Side-chain swaps in a nanobody against a restriction endonuclease

The target is a restriction endonuclease from Chitinophagaceae, or possibly one domain of it.

Target sequence: MAVSDKIQLKHPAGKNAPKISVKTYELFKTAITQILTQTPLITYSDLADKVSEYIRDNRSDFFGSVEWFTVTVKQHLESEGIIETIIENGRKMHKLV

Starting nanobody sequence: QVQLQESGGGLVQAGGSLRLSCAASGNIADDYAMGWYRQAPGKEREFVASIFWGGSTDYADSVKGRFTISRDNAKNTVYLQMNSLKPEDTAVYYCAVIEPPGLRSVSSADYWGQGTQVTVSS

The target site includes helix residues Tyr44, Ser45, Glu67, Trp68, Val71 and Gln75, loop residues His11, Lys15 and Pro18, and Lys92 on a strand. Numbering runs sequentially along each chain and follows no antibody scheme. All structures and binding outcomes here are computed, and none has been measured.

Each variant adds two swaps to the working design, the best nanobody so far, and is compared with it.

Problem: If we introduce G55S and L103G, should we expect the binder to improve?

Solution: No, expect a steep decline. In the starting nanobody, the backbone of Gly55 in CDR2 hydrogen-bonds to target Glu67, and Leu103 in CDR3 rests against target Trp68. The variant has no reliable docking position. Losing leucine's nonpolar surface may contribute, as may restricting the backbone at 55.

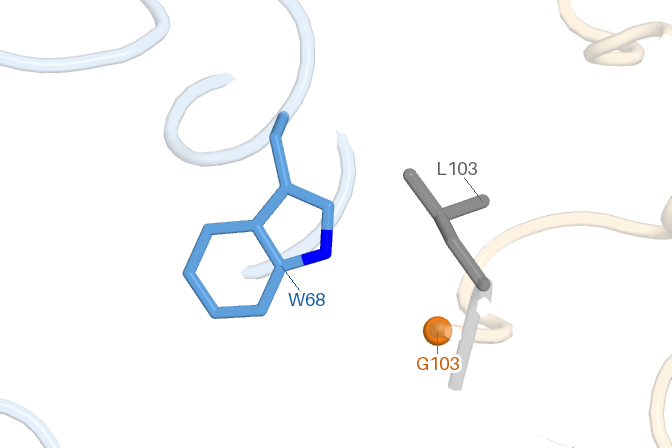
L103G overlaid on the earlier pose near Trp68, with the old side chain gray, the new residue orange and the target blue. Each close-up shows one of several predicted models, with close polar atoms joined by dashes; some don't hold up in repeat predictions, and the text doesn't count them.

Problem: Say we engineer F52Y and P101W into the binder. Gain, loss, or no real change in binding?

Solution: A large predicted loss. Binder Phe52 in CDR2 lies against target Glu67, Trp68 and Val71, while binder Pro101 in CDR3 nestles among target Pro18, Trp68 and Thr72. No convincing complex forms, perhaps because this patch cannot accommodate an added hydroxyl, a bulky indole, or both.

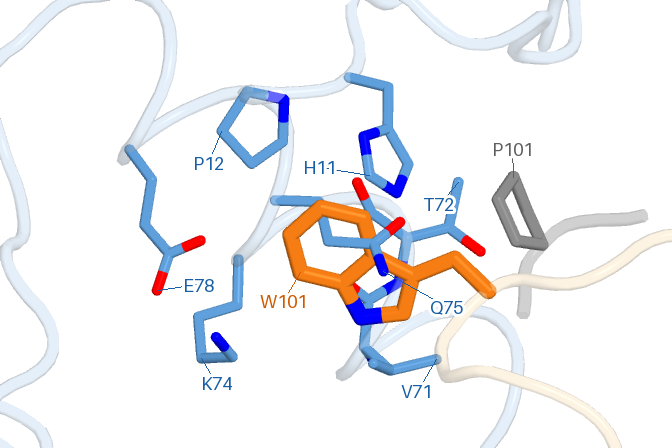
P101W overlaid on the earlier pose, near target His11, Thr72 and Gln75.

Problem: Do D30Y and G55N make this binder stickier to the target?

Solution: No, it is predicted to be far less sticky. Binder Asp30 in CDR1 hydrogen-bonds to both the backbone and side chain of target Ser45, an arrangement tyrosine is probably too long to reproduce. The variant cannot be placed reliably, and Asn55 may share the blame.

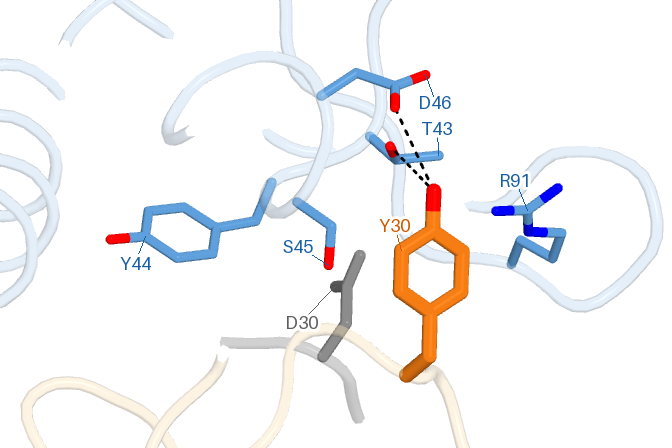
D30Y beside target Tyr44, Ser45 and Asp46.

Problem: Do F52H and G55N compromise recognition of the target?

Solution: Yes, predicted recognition is severely compromised. Histidine offers target Trp68 and Val71 a smaller, more polar ring, and asparagine adds a side chain where the binder backbone meets target Glu67. Either could explain why no dependable binding mode emerges.

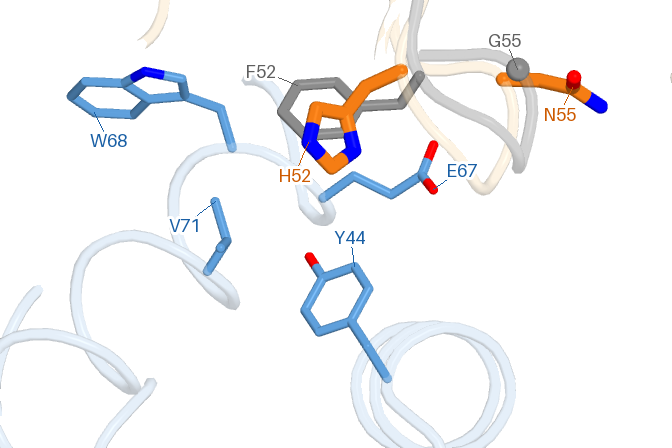
F52H and G55N overlaid on the earlier pose, near target Glu67, Trp68 and Val71.

Problem: Do A29Y and Y32F strengthen or weaken the complex?

Solution: They strengthen it in the prediction, and both CDR1 swaps enter the working design. Binder Ala29 touches only target Lys92, whereas Tyr29 also reaches target Ile87, plausibly burying more nonpolar surface. Binder position 32 only grazes Lys92 with either ring. Nearby, binder Asp31 gains a salt bridge to target Lys74 and closer contact with Lys92. Neither swap can be credited alone.

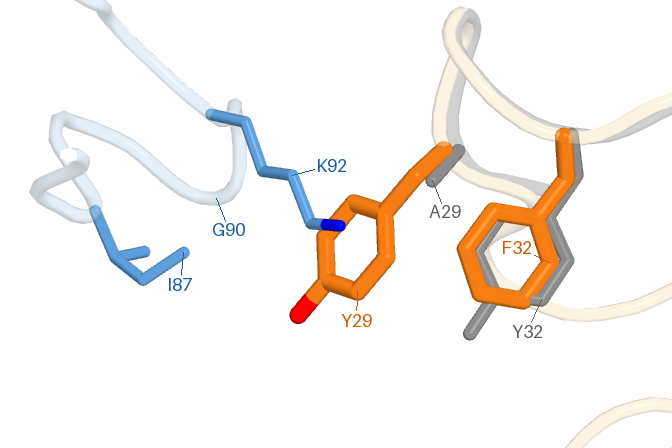
A29Y and Y32F with target Ile87, Gly90 and Lys92.

Problem: If we introduce Y29E and P100E, should we expect improvement?

Solution: No, expect a sharp decline. Binder Pro100 in CDR3 sits against target Val71, its backbone hydrogen-bonded to target Gln75. Both swaps put a charge where a ring makes close contact, which is probably costly, and the variant finds no credible fit.

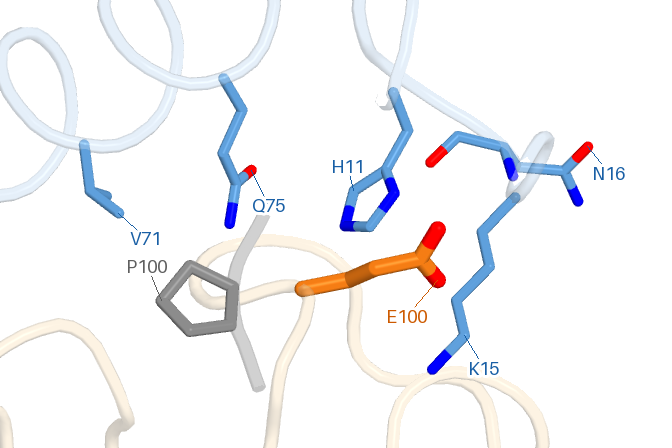
P100E among target His11, Lys15, Val71 and Gln75.

Problem: Say we build in G55R and P100W. Gain, loss, or no real change?

Solution: A large computed loss. Binder Arg55 merely brushes target Glu67, without glycine's backbone hydrogen bond. Binder Trp100 leans on target His11 and Gln75 but gives up proline's Val71 contact and its bond to Gln75. Hydrogen bonds from binder Asn27 to target Gly90 and from binder Glu99 to His11 also vanish, suggesting that the added bulk displaces the loops.

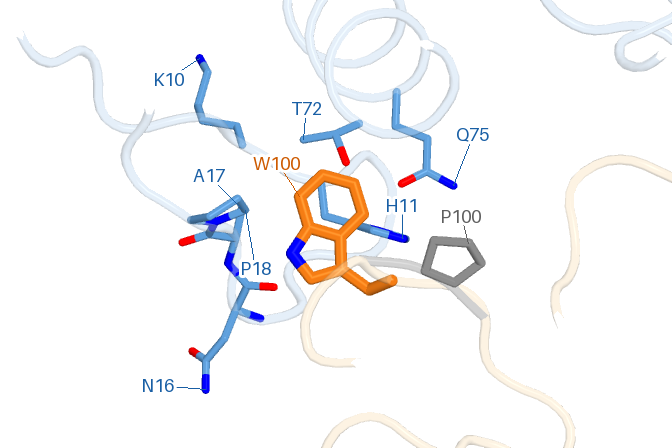
P100W near target His11, Pro18 and Gln75.

Problem: Do G55K and P101Y make the binder stickier?

Solution: No, expect it to be much less sticky. Binder Pro101 makes a backbone hydrogen bond to target Trp68, and its rigid ring may hold CDR3 in shape for that. Tyrosine could disturb this, or lysine could disturb CDR2, but no trustworthy complex is available to tell.

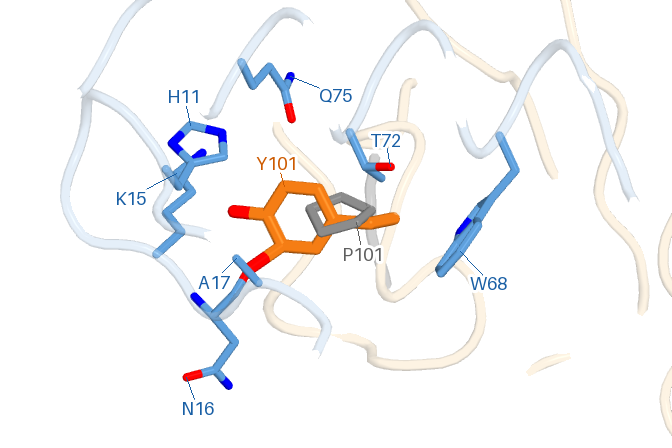
P101Y near target His11, Trp68 and Thr72.

Problem: Do G54R and G102R compromise recognition?

Solution: No, predicted recognition improves, and both swaps are kept. Binder Arg54 in CDR2 retains glycine's backbone hydrogen bond to target Glu67, lies along that residue and adds a salt bridge to target Asp49. In CDR3, where Gly102 has no steady partner, Arg102 hydrogen-bonds to the backbone of target Ala17. Long, positive side chains seem to suit these acidic and backbone oxygens, though their separate contributions are unknown.

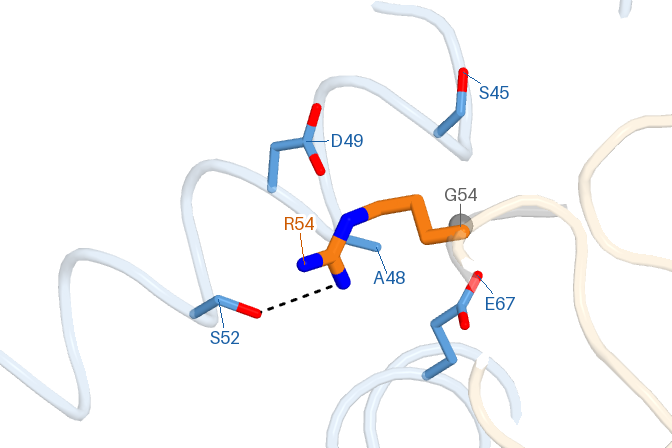
G54R with target Ser45, Ala48, Asp49 and Glu67.

Problem: Do Y29F and P101R strengthen or weaken the complex?

Solution: They weaken the modelled complex. Binder Phe29 still covers target Ile87 and Lys92 and also meets Gly90. Binder Arg101 keeps the backbone bond to target Trp68 but leaves proline's niche and approaches target Lys15, where like charges probably repel. Binder Phe52 also loses target Val71. New salt bridges, from binder Arg54 to target Glu67 and binder Asp110 to Lys15, apparently do not compensate.

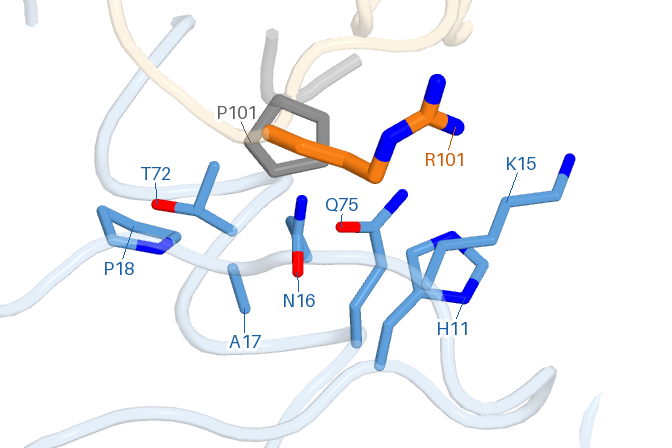
P101R near target His11, Lys15 and Asn16.

Problem: If we introduce D30L and F52Y, should we expect a better binder?

Solution: No, expect a major decline. Leucine is close to aspartate in size, but its side chain cannot hydrogen-bond to target Ser45. Tyrosine brings a hydroxyl toward the largely nonpolar target Trp68 and Val71. Either mismatch might account for the lack of a reliable docking position.

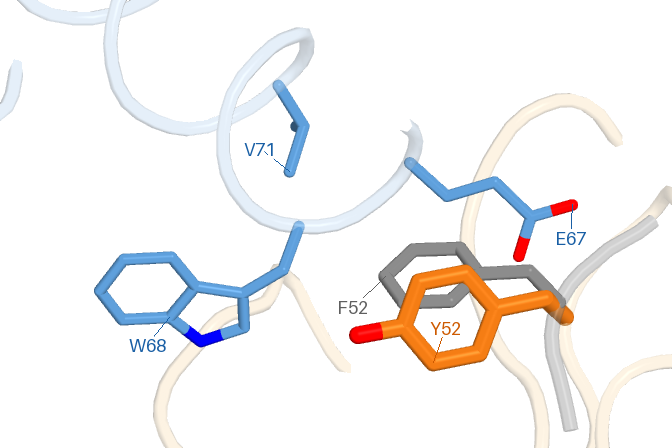
F52Y beside target Glu67, Trp68 and Val71.

Problem: Say we engineer in D30Y and P100Y. Gain, loss, or no real change?

Solution: A heavy predicted loss. Two compact binder residues, one at target Ser45 and the other at target Val71, give way to large aromatic rings. Crowding is a reasonable guess, but the bound arrangement is too uncertain to confirm it.

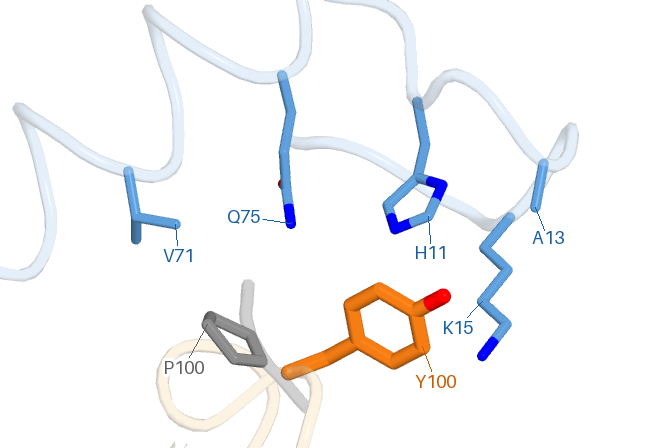
P100Y overlaid on the earlier pose, near target His11, Val71 and Gln75.

Problem: Do E99D and D110E make the binder stickier?

Solution: Yes, it is predicted to be stickier, and both CDR3 swaps join the working design. The shorter binder Asp99 keeps its links to target His11 and Lys15 and adds a hydrogen bond to target Gln75. The longer binder Glu110 forms a salt bridge to Lys15, where Asp110 has no steady contact. Charge is unchanged, so better-matched reach may explain the gain. Elsewhere, the backbone of binder Pro100 bonds to His11, and target Glu67 trades its bonds to the binder backbone at 54 and 55 for a salt bridge with Arg54.

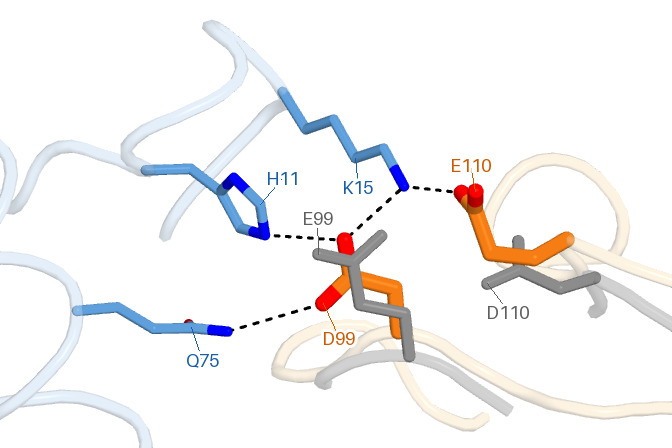
E99D and D110E with target His11, Lys15 and Gln75.

Problem: Do D30I and F52Q compromise recognition?

Solution: Yes, computed recognition suffers badly. Isoleucine removes the carboxylate that engages target Ser45, and glutamine removes the aromatic face against target Trp68. No convincing fit remains, plausibly because each patch now meets chemistry unsuited to it.

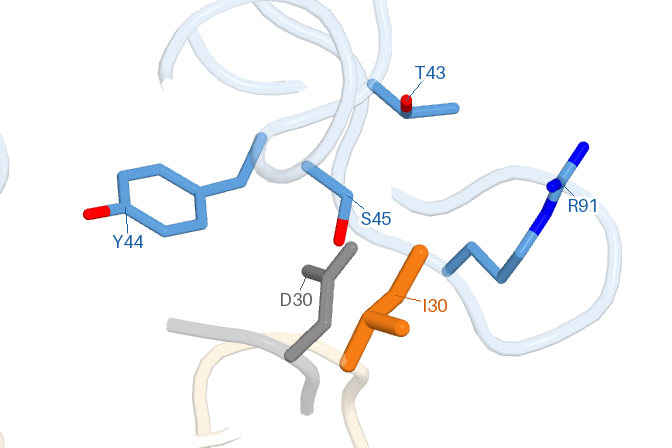
D30I overlaid on the earlier pose, near target Tyr44 and Ser45.

Problem: Do F52R and R54V strengthen or weaken the complex?

Solution: They are predicted to weaken it greatly. Valine cannot replace the salt bridges from binder Arg54 to target Asp49 and Glu67. Arginine at 52, although potentially near Glu67, puts charge where phenylalanine covers nonpolar surface. These explanations are inferences, since the variant has no dependable placement.

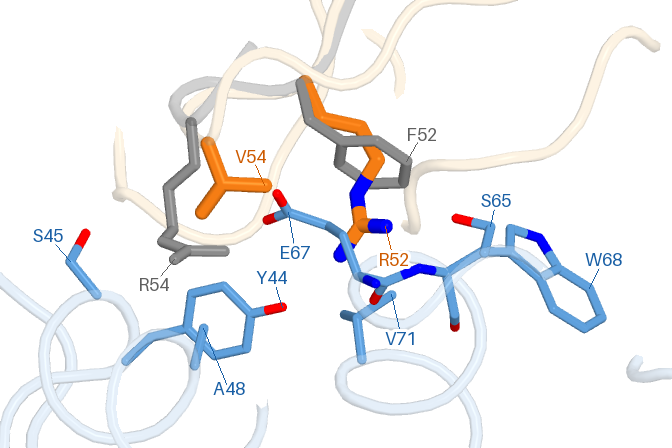
R54V and F52R overlaid on the earlier pose, near target Ala48, Glu67 and Trp68.

Problem: If we introduce D31M and F52W, should we expect improvement?

Solution: No, expect a large decline. Binder Asp31 pairs with target Lys74 and Lys92, which neutral methionine cannot do. Tryptophan keeps position 52 aromatic but may be too big. No credible complex emerges, and either swap could be responsible.

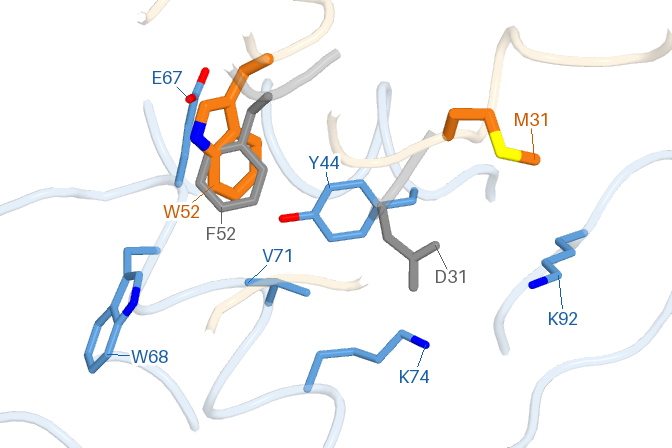
F52W and D31M with target Trp68, Val71, Lys74 and Lys92.

Problem: Say we build in N27I and P101M. Gain, loss, or no real change?

Solution: A predicted loss. In CDR1, Ile27 only skims target Gly90, without asparagine's hydrogen bond. Binder Met101 spreads toward target Lys10, His11 and His76 but lets go of Trp68. The backbone of binder Pro100 now bonds to Trp68 instead of target His11 and Gln75. Broader contact apparently does not repay the lost bonds and rigidity.

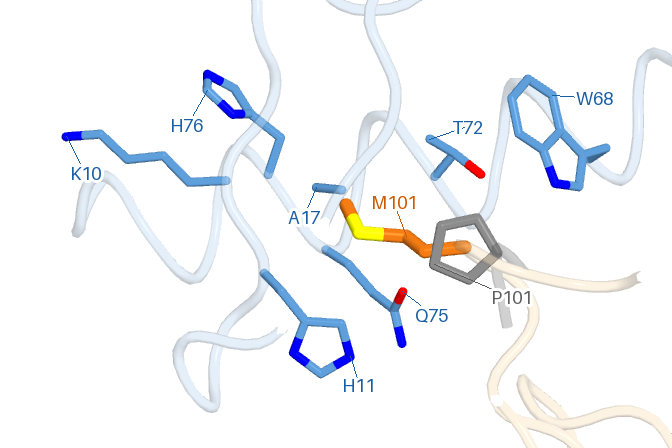
P101M among target His11, Trp68, Gln75 and His76.

The best design overall carries A29Y, Y32F, G54R, E99D, G102R and D110E. It is predicted to bind far better than the starting nanobody, with a confidently modelled interface.

Final sequence: QVQLQESGGGLVQAGGSLRLSCAASGNIYDDFAMGWYRQAPGKEREFVASIFWRGSTDYADSVKGRFTISRDNAKNTVYLQMNSLKPEDTAVYYCAVIDPPRLRSVSSAEYWGQGTQVTVSS

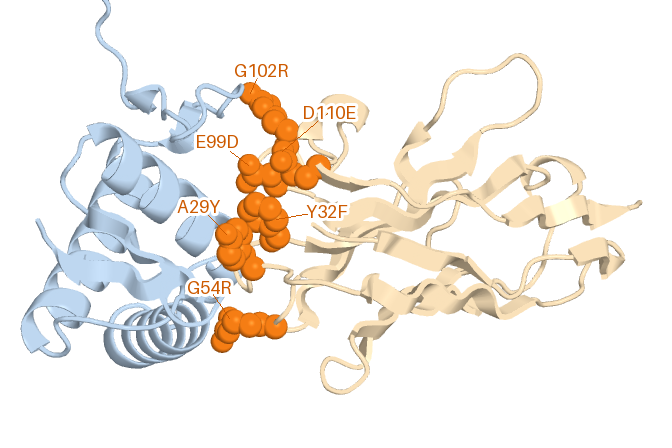
The final complex, with the target pale blue, the binder pale orange and the side chains that differ from the start as orange spheres.

The predictions favor a binder with a closely fitted nonpolar center: Phe52, Pro100, Pro101 and Leu103 around target Trp68 and Val71. In CDR1, they favor Asn27 bonding to target Gly90, an aromatic Tyr29 over target Ile87, and short acids, Asp30 at target Ser45 and Asp31 between target Lys74 and Lys92. Elsewhere they favor complementary side chains of suitable length: binder Arg54 for target Asp49 and Glu67, binder Asp99 and Glu110 for target Lys15, and binder Arg102 for the backbone of target Ala17.

They disfavor variants that replace binder Phe52, even with another aromatic, enlarge Gly55 or either CDR3 proline, or remove the acids at 30 and 31. Because the swaps come in pairs, these cautions are patterns and do not isolate any one residue. The predicted gains come from keeping the center intact while extending contacts around it.